# A minibinder for a bacterial DUF1573 domain

A loop glutamate, flanked by a histidine, a second glutamate and a tyrosine, marked one end of the site on this target, a bacterial DUF1573 domain-containing protein. The starting design was a helical minibinder of 83 residues. All structures and binding effects described here were inferred by computation, not observed.

Target sequence: MKLNLTILAFCFLGFGLNAQKNIESNGIKISTKQINCNIPAQGYESDLIQLTIENQSNTVKTVTYSFELYYDGECATCGHEEYTYTQILQPKEVLVGECLDRTHFGLTIFHHMPAHLTKTTLTDFNIKNVVVK

Starting binder: MNFDWLSAEDRKAMMKIAQLIMQTDPGADGRMIFLTLALAPYIKSDEPVSDETIAELAKQFNLKEERVRRIIELAKKYYKQLQ

The predicted pose of the binder on its target:
């Protein structure tokens, strides 16, 4: 039976966005990944970048950081002070961004909606000015 | 934040509006979702939001008042489009 292997061999490598980043500073590890937040019962359909922040130390840590976000190649956050966040982590605590996170702002980044609804998409992001106390 | 005072239908509509706003004003995380839900009575009624309420919301969500005003305008626009 004939299977069109050229169609099956087509690999979509999304080189426009590196969603997996790792930053380590003064006992804090920040990592990111893309997550799908499809919650039809709540009317929510989005893909996000999820932050995970881990305090690898035995002391309380306060982490301050800023987002530098690019949508369709343009910086959406440059010149805006509203994208700096502070988290307080107990020893060994791990904070994980949630799809509908109402407790910790700054643990998720909007990526895009499903393709038929998307007008803009995240094309790059940086977590900058990380200060750990 | 507790939104039990919103019907399931209203919560879904406001969630959809919040997602449309996130495409227009990206970089807001859960702030757009919960700000839109908090504004639901004003969005549905098309009633003006007082300057005092705008200032309180801006402080609560760490947003500039001008941005809150723009979000209210967009939310009302999108709500009308969903009707």
């Amino acid at each position: 039976m004939k299977l069109n292997l050229t169609i099956l061999a087509f690999c979509f490598l999304g080189f426009g966005l590196n969603a997996q980043k790792n930053i380590e500073s003064n006992g804090i590890k920040i990592s990111t990944k893309q997550i799908n937040c499809n919650i039809p019962a709540q009317g929510y359909e989005s893909d996000l970048i999820q932050l995970t922040i881990e305090n690898q130390s035995n002391t309380v840590k306060t982490v301050t950081y800023s987002f530098e976000l690019y949508y369709d190649g343009e910086c959406a956050t440059c010149g805006h002070e509203e994208y700096t966040y502070t988290q307080i982590l107990q020893p060994k605590e791990v904070l994980v961004g949630e799809c509908l996170d109402r407790t910790h702002f700054g643990l998720t980044i909007f990526h895009h909606m499903p393709a038929h609804l998307t007008k803009t998409t995240l094309t790059d992001f940086n977590i900058k000015n990380v200060v750990v106390k | 934040m507790n939104f039990d005072w919103l019907s399931a239908e209203d919560r879904k509509a406001m969630m959809k509006i919040a997602q449309l706003i996130m495409q227009t004003d990206p970089g807001a995380d859960g702030r757009m979702i919960f700000l839109t839900l908090a504004l639901a009575p004003y969005i549905k009624s098309d009633e003006p939001v007082s300057d005092e309420t705008i200032a309180e919301l801006a402080k609560q969500f760490n947003l500039k008042e001008e941005r809150v005003r723009r979000i209210i305008e967009l939310a009302k626009k999108y709500y009308k489009q969903l009707q």

Binder helix 1 lay along target Tyr44, Phe110 and Met113. Helix 2 met target Leu100, Arg102 and Phe105, while binder Arg31, Lys64 and Arg67 gathered around that glutamate, Glu82.

## The edge near target Gln42 and Tyr44

Valine in place of binder Met15 drew a prediction of no difference. Methionine had reached target Gly43, Tyr44 and Leu100, whereas the short, branched valine kept only Tyr44. The extra reach apparently mattered little, and the starting design was retained.

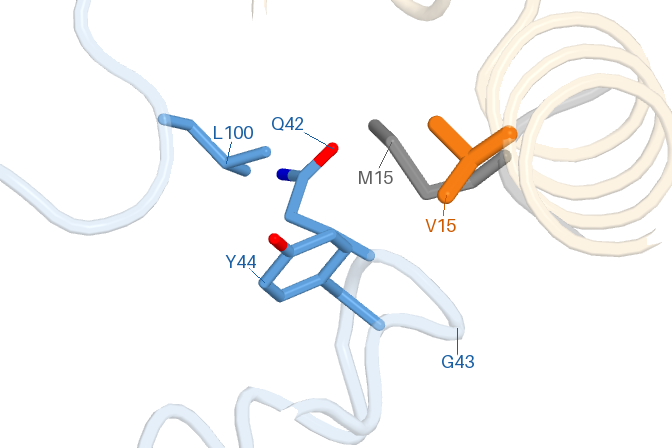
Valine in place of binder Met15 near target Gln42, Gly43, Tyr44 and Leu100, with the old side chain gray, the new one orange and target residues blue. Here and below, any dashes link polar atoms that lie close in one sampled model; only those that persist from model to model count as bonds in the text.

With tyrosine in place of binder Leu37, the modelled association seemed to improve. Leucine had made no lasting contact, and the larger tyrosine only grazed target Gln42. Binder Met22 gained target Met113, but Met15 and Gln19 lost contacts around target Gly43 to Glu45, so the contacts offered no clear explanation. This variant became the best design so far.

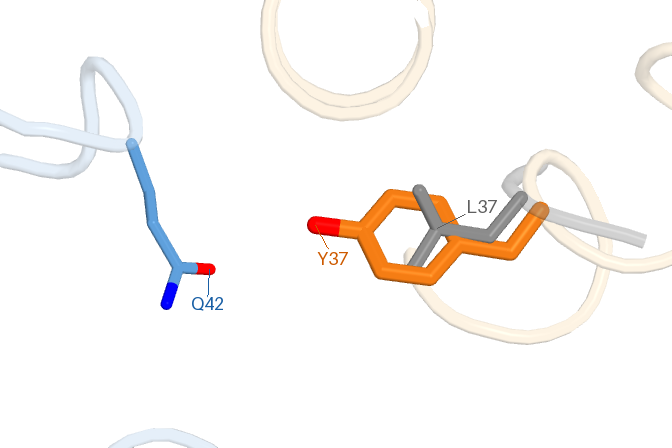
Tyrosine in place of binder Leu37, beside target Gln42.

## Around target Phe110, Tyr83 and Met113

Versus the best design so far, lysine in place of binder Met22 was predicted to bind better. Both side chains rested against target Phe110 and Met113. Lysine's hydrocarbon stem can cover such a patch while its charged tip stays in water, which may have suited the position. Binder Met15 also gained target Gln42, and the edit was carried forward.

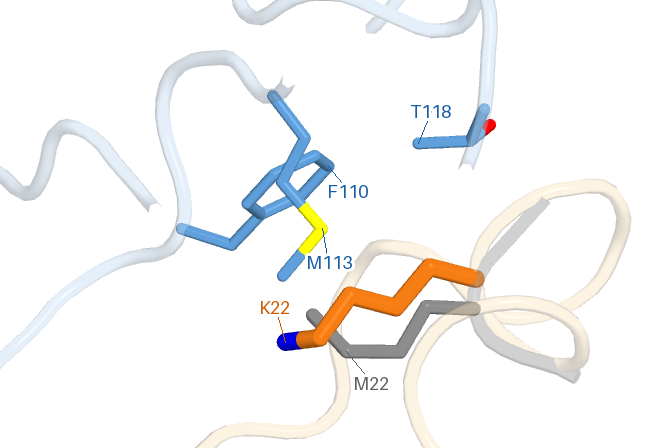
Lysine in place of binder Met22, with target Phe110, Met113 and Thr118.

Given serine in place of binder Gly27, computed binding dropped sharply. The loop glycine had brushed target Leu69, Tyr71 and Tyr83, while serine sat against Tyr83 and hydrogen-bonded to it. That added bond did not account for a loss, and the glycine stayed.

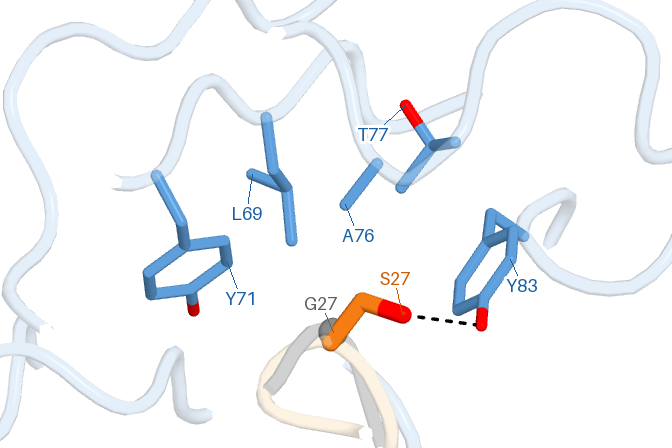
Serine in place of binder Gly27, near target Leu69, Tyr71 and Tyr83.

When methionine was introduced in place of binder Gln19, predicted binding was weakened. Glutamine had hydrogen-bonded to the backbone of target Gly43 and touched Tyr44, Met113 and Leu117. Methionine, lacking an amide, kept only the last two, and binder Lys22 and Pro26 lost their contacts with target Met113 and Phe110, respectively. The polar tip may have helped seat helix 1, and glutamine was kept.

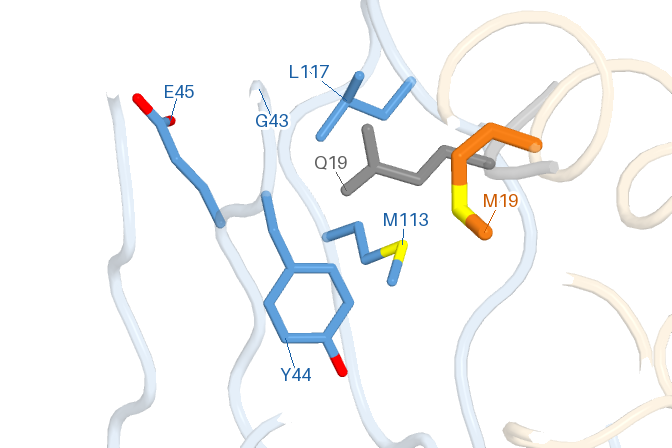
Methionine in place of binder Gln19, with target Gly43, Tyr44, Met113 and Leu117.

## The target's Leu100 loop and the neighboring helix 1 contacts

For threonine in place of binder Gly30, the computed call was no difference. Glycine had only skimmed target Phe105, whereas threonine leaned on Leu100 and hydrogen-bonded to the backbone of Asp101. Binder Leu63 meanwhile lost target Glu82. The new contacts brought no net gain, and the edit was set aside.

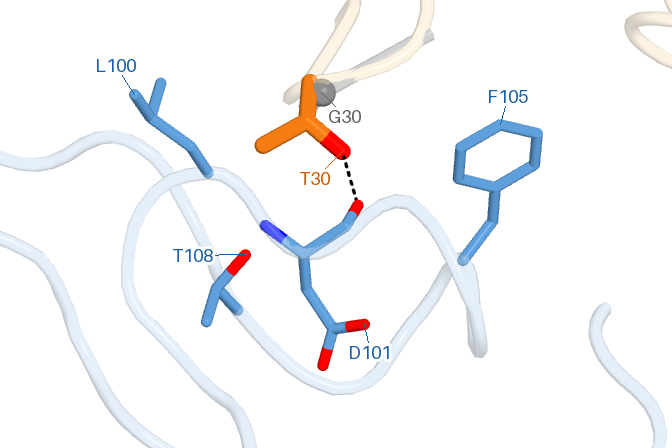
Threonine in place of binder Gly30, with target Leu100, Asp101 and Phe105.

With methionine in place of binder Gln19 and threonine in place of Gly30, the predicted association seemed to hold. Position 19 again lost target Gly43 and Tyr44, and Thr30 again engaged target Leu100 and Asp101. Since methionine alone had been unfavorable, threonine appeared to offset its cost. The best design so far was unchanged.

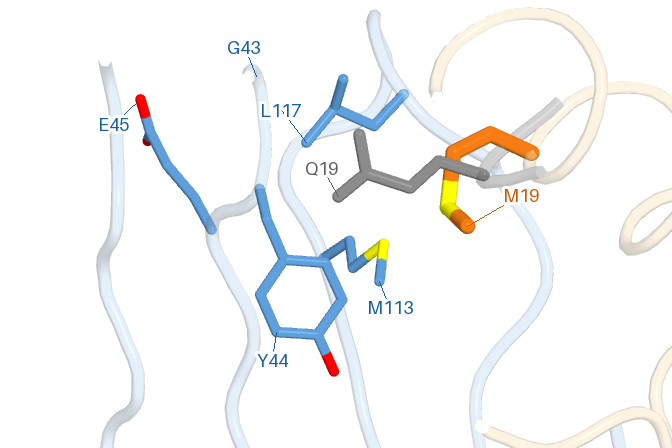
Methionine in place of binder Gln19 in the variant with Thr30, near target Gly43, Tyr44, Met113 and Leu117.

Against the best design so far, serine in place of binder Met1 was expected to bind far worse. Methionine had lain across target Arg102 and Phe105, with its backbone hydrogen-bonded to Arg102. Serine was left just brushing Arg102, and binder Arg31 lost its packing against target Tyr85. The long side chain probably held the binder's N-terminus on this loop, and it was retained.

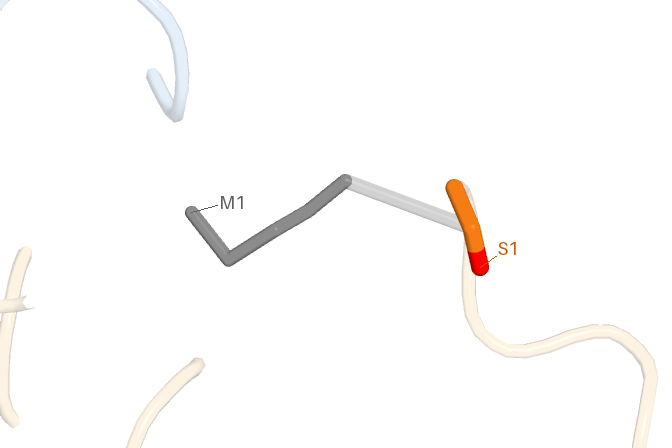
Serine in place of binder Met1, with the earlier binder laid onto the new pose and no target residue near enough to draw.

Modelled binding, given leucine in place of binder Ala13 and methionine in place of Gln19, fell steeply. Met19 showed the same losses as it had alone, and neither residue at position 13 had steady contact with the target. The larger drop suggested an added cost from leucine, which the contacts did not explain. Neither edit was kept.

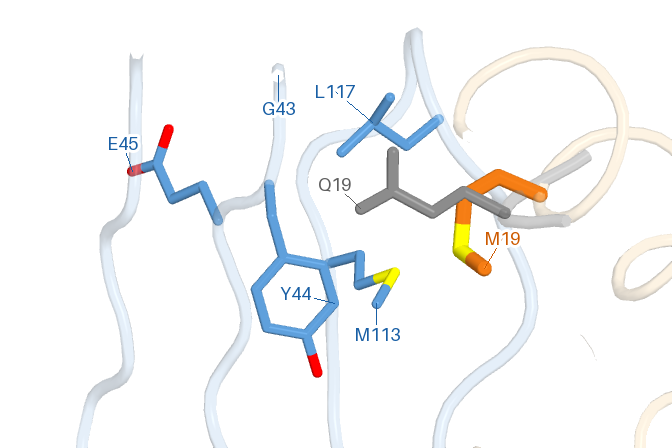
Methionine in place of binder Gln19 in the variant with Leu13, near target Gly43, Tyr44, Met113 and Leu117.

## From target Arg102 to Glu82

When leucine was put in place of binder Phe34, predicted binding was greatly weakened. The ring had spanned target Leu100 and Arg102, while leucine touched Arg102 and Phe105. Binder Met1 also lost its hydrogen bond to Arg102 and its contact with Phe105. Hydrophobicity alone seemed insufficient without the broad, flat ring, so phenylalanine stayed.

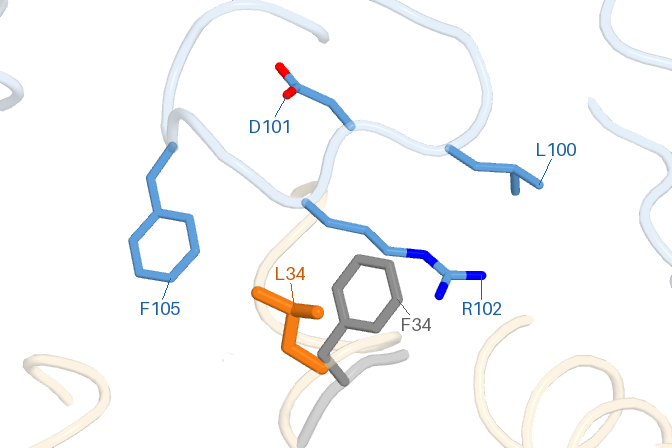
Leucine in place of binder Phe34, with target Leu100, Arg102 and Phe105.

Glutamine in place of binder Arg31 was called far worse in the prediction. Arginine had hydrogen-bonded to the backbone of target Glu82 and to Tyr85, while lying against Tyr85 and Phe105. The variant could not be placed reliably on the target, so its contacts were unknown. A shorter, neutral side chain plausibly could not bridge these loops, and the edit was dropped.

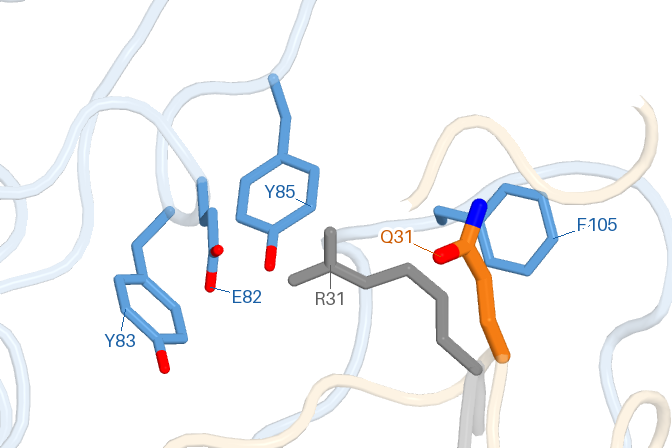
Glutamine in place of binder Arg31, with target Glu82, Tyr85 and Phe105.

With glutamate in place of binder Lys12 and glutamine in place of Phe34, the computed association seemed to deteriorate severely. Lysine had touched target Ala41 and Gln42, and phenylalanine had covered Leu100 and Arg102. No dependable binding arrangement emerged, so the charge reversal and the loss of the ring could not be weighed separately. Both edits were discarded.

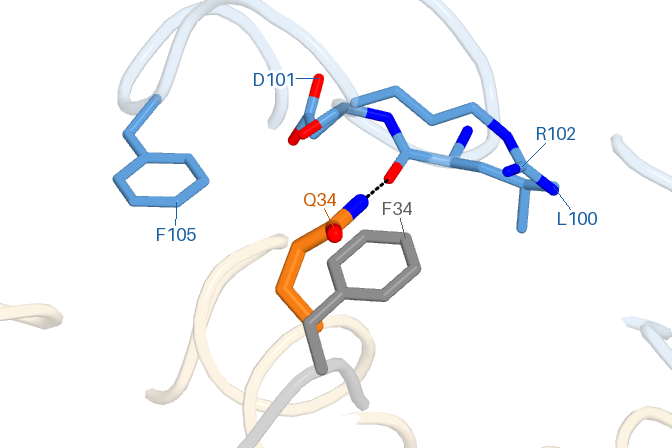
Glutamine in place of binder Phe34 in the variant with Glu12, near target Leu100, Arg102 and Phe105.

Compared with the best design so far, arginine in place of binder Phe34 was predicted to bind far worse. It traded target Leu100 and Arg102 for Phe105, and binder Met1 again lost its bond to Arg102. Charge repulsion from Arg102 may have contributed, but the common thread in the variants at position 34 was the missing aromatic ring. Phenylalanine remained.

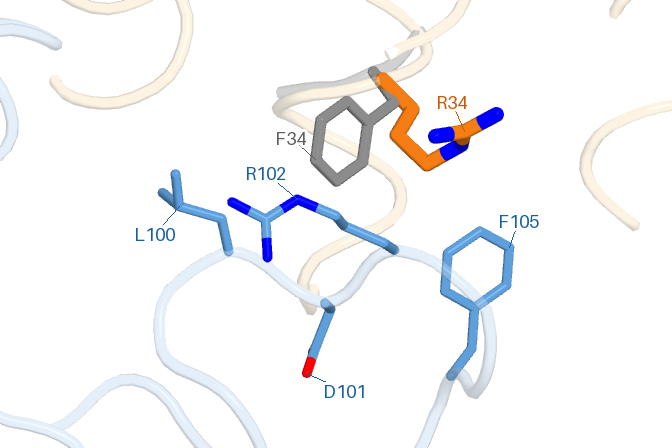
Arginine in place of binder Phe34, with target Leu100, Arg102 and Phe105.

Expected binding, given histidine in place of binder Arg67, dropped heavily. Arginine had rested against target Glu82 and formed a salt bridge with it. Histidine is shorter and mostly uncharged, so it probably could not replace that pairing, although the variant's placement was too uncertain to show its contacts. Arginine was kept.

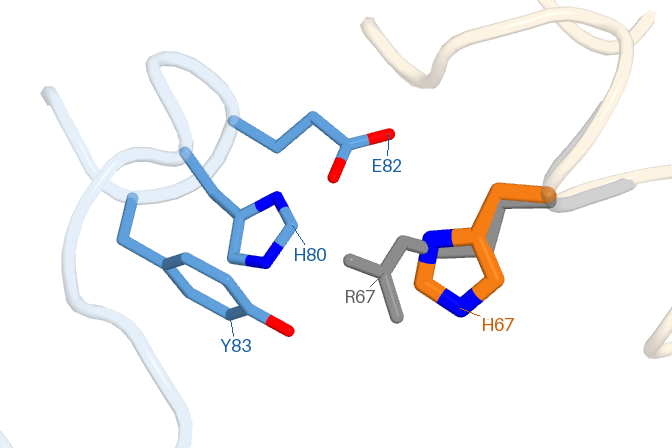
Histidine in place of binder Arg67, laid onto the earlier design's pose near target His80, Glu82 and Tyr83.

## The binder's turn from helix 1 into helix 2

When serine was introduced in place of binder Gly27 together with threonine in place of Gly30, predicted binding was left essentially unchanged. Where the glycines had made only glancing contact, Ser27 bonded to target Tyr83 and Thr30 engaged Leu100 and Asp101. Serine's large penalty had disappeared, which suggested that threonine again compensated, perhaps by steadying the turn. The pair was not adopted.

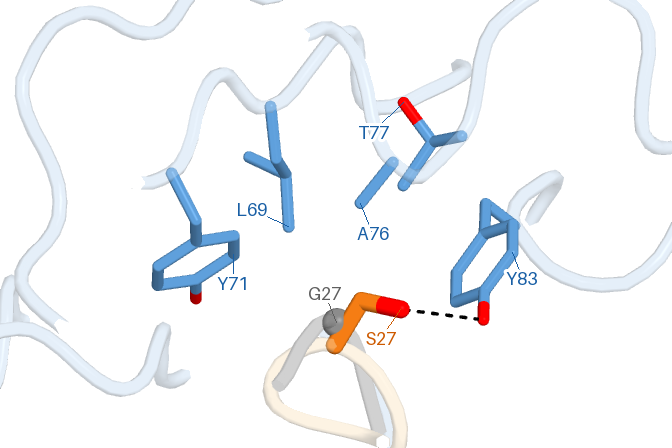
Serine in place of binder Gly27 in the variant with Thr30, near target Leu69, Tyr71 and Tyr83.

For valine in place of binder Ile21 with threonine in place of Gly30, the computed call was better. Neither residue at position 21 made steady contact with the target, and Thr30 met Leu100 without the Asp101 bond. Binder Gln19 gained hydrogen bonds to target Thr118, which Lys22 now touched instead of Met113. Threonine alone had been neutral, so valine may have subtly reseated helix 1, though it was never tried alone. Both edits were kept.

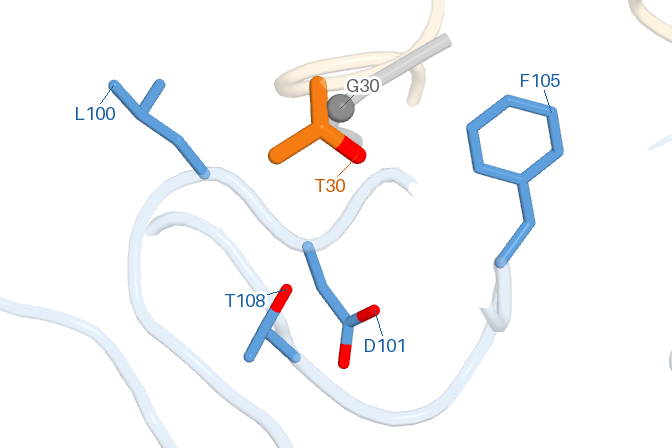
Threonine in place of binder Gly30 in the variant with Val21, near target Leu100, Asp101 and Phe105.

## The whole interface

That variant was the best overall, carrying Val21, Lys22, Thr30 and Tyr37. It was predicted to bind far better than the starting design, with a confidently modelled interface.

Final binder: MNFDWLSAEDRKAMMKIAQLVKQTDPGADTRMIFLTYALAPYIKSDEPVSDETIAELAKQFNLKEERVRRIIELAKKYYKQLQ

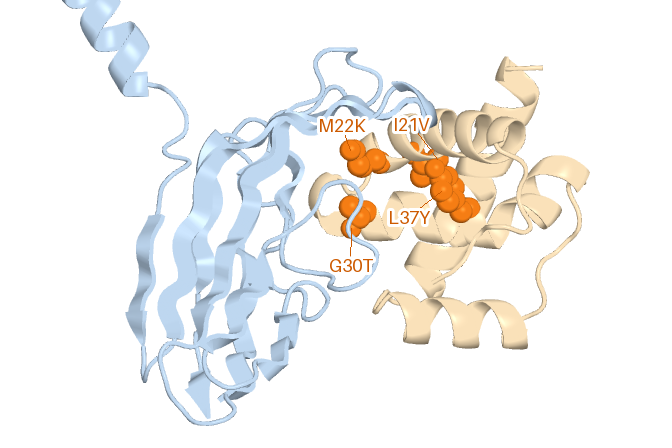
The final complex, with the target pale blue, the binder pale orange and side chains that differ from the start as orange spheres.

The predictions favored long, positive side chains at the target's Glu82 loop: binder Arg67 for the salt bridge, and Arg31 to reach the Glu82 backbone, Tyr85 and Phe105. At target Leu100, Arg102 and Phe105, they favored an aromatic ring at binder position 34 and a long hydrophobic residue at position 1. Along helix 1, they preferred glutamine at 19 for hydrogen bonding and lysine at 22 over target Phe110.

Tyrosine at binder position 37 was favored for unclear reasons, as was valine at 21 paired with threonine at 30. Position 15 tolerated a smaller hydrophobic residue. The predictions argued against shortening Met1, Arg31 or Arg67, removing the ring at 34, and probably enlarging Ala13. Serine at 27 and methionine at 19 were tolerated only alongside Thr30.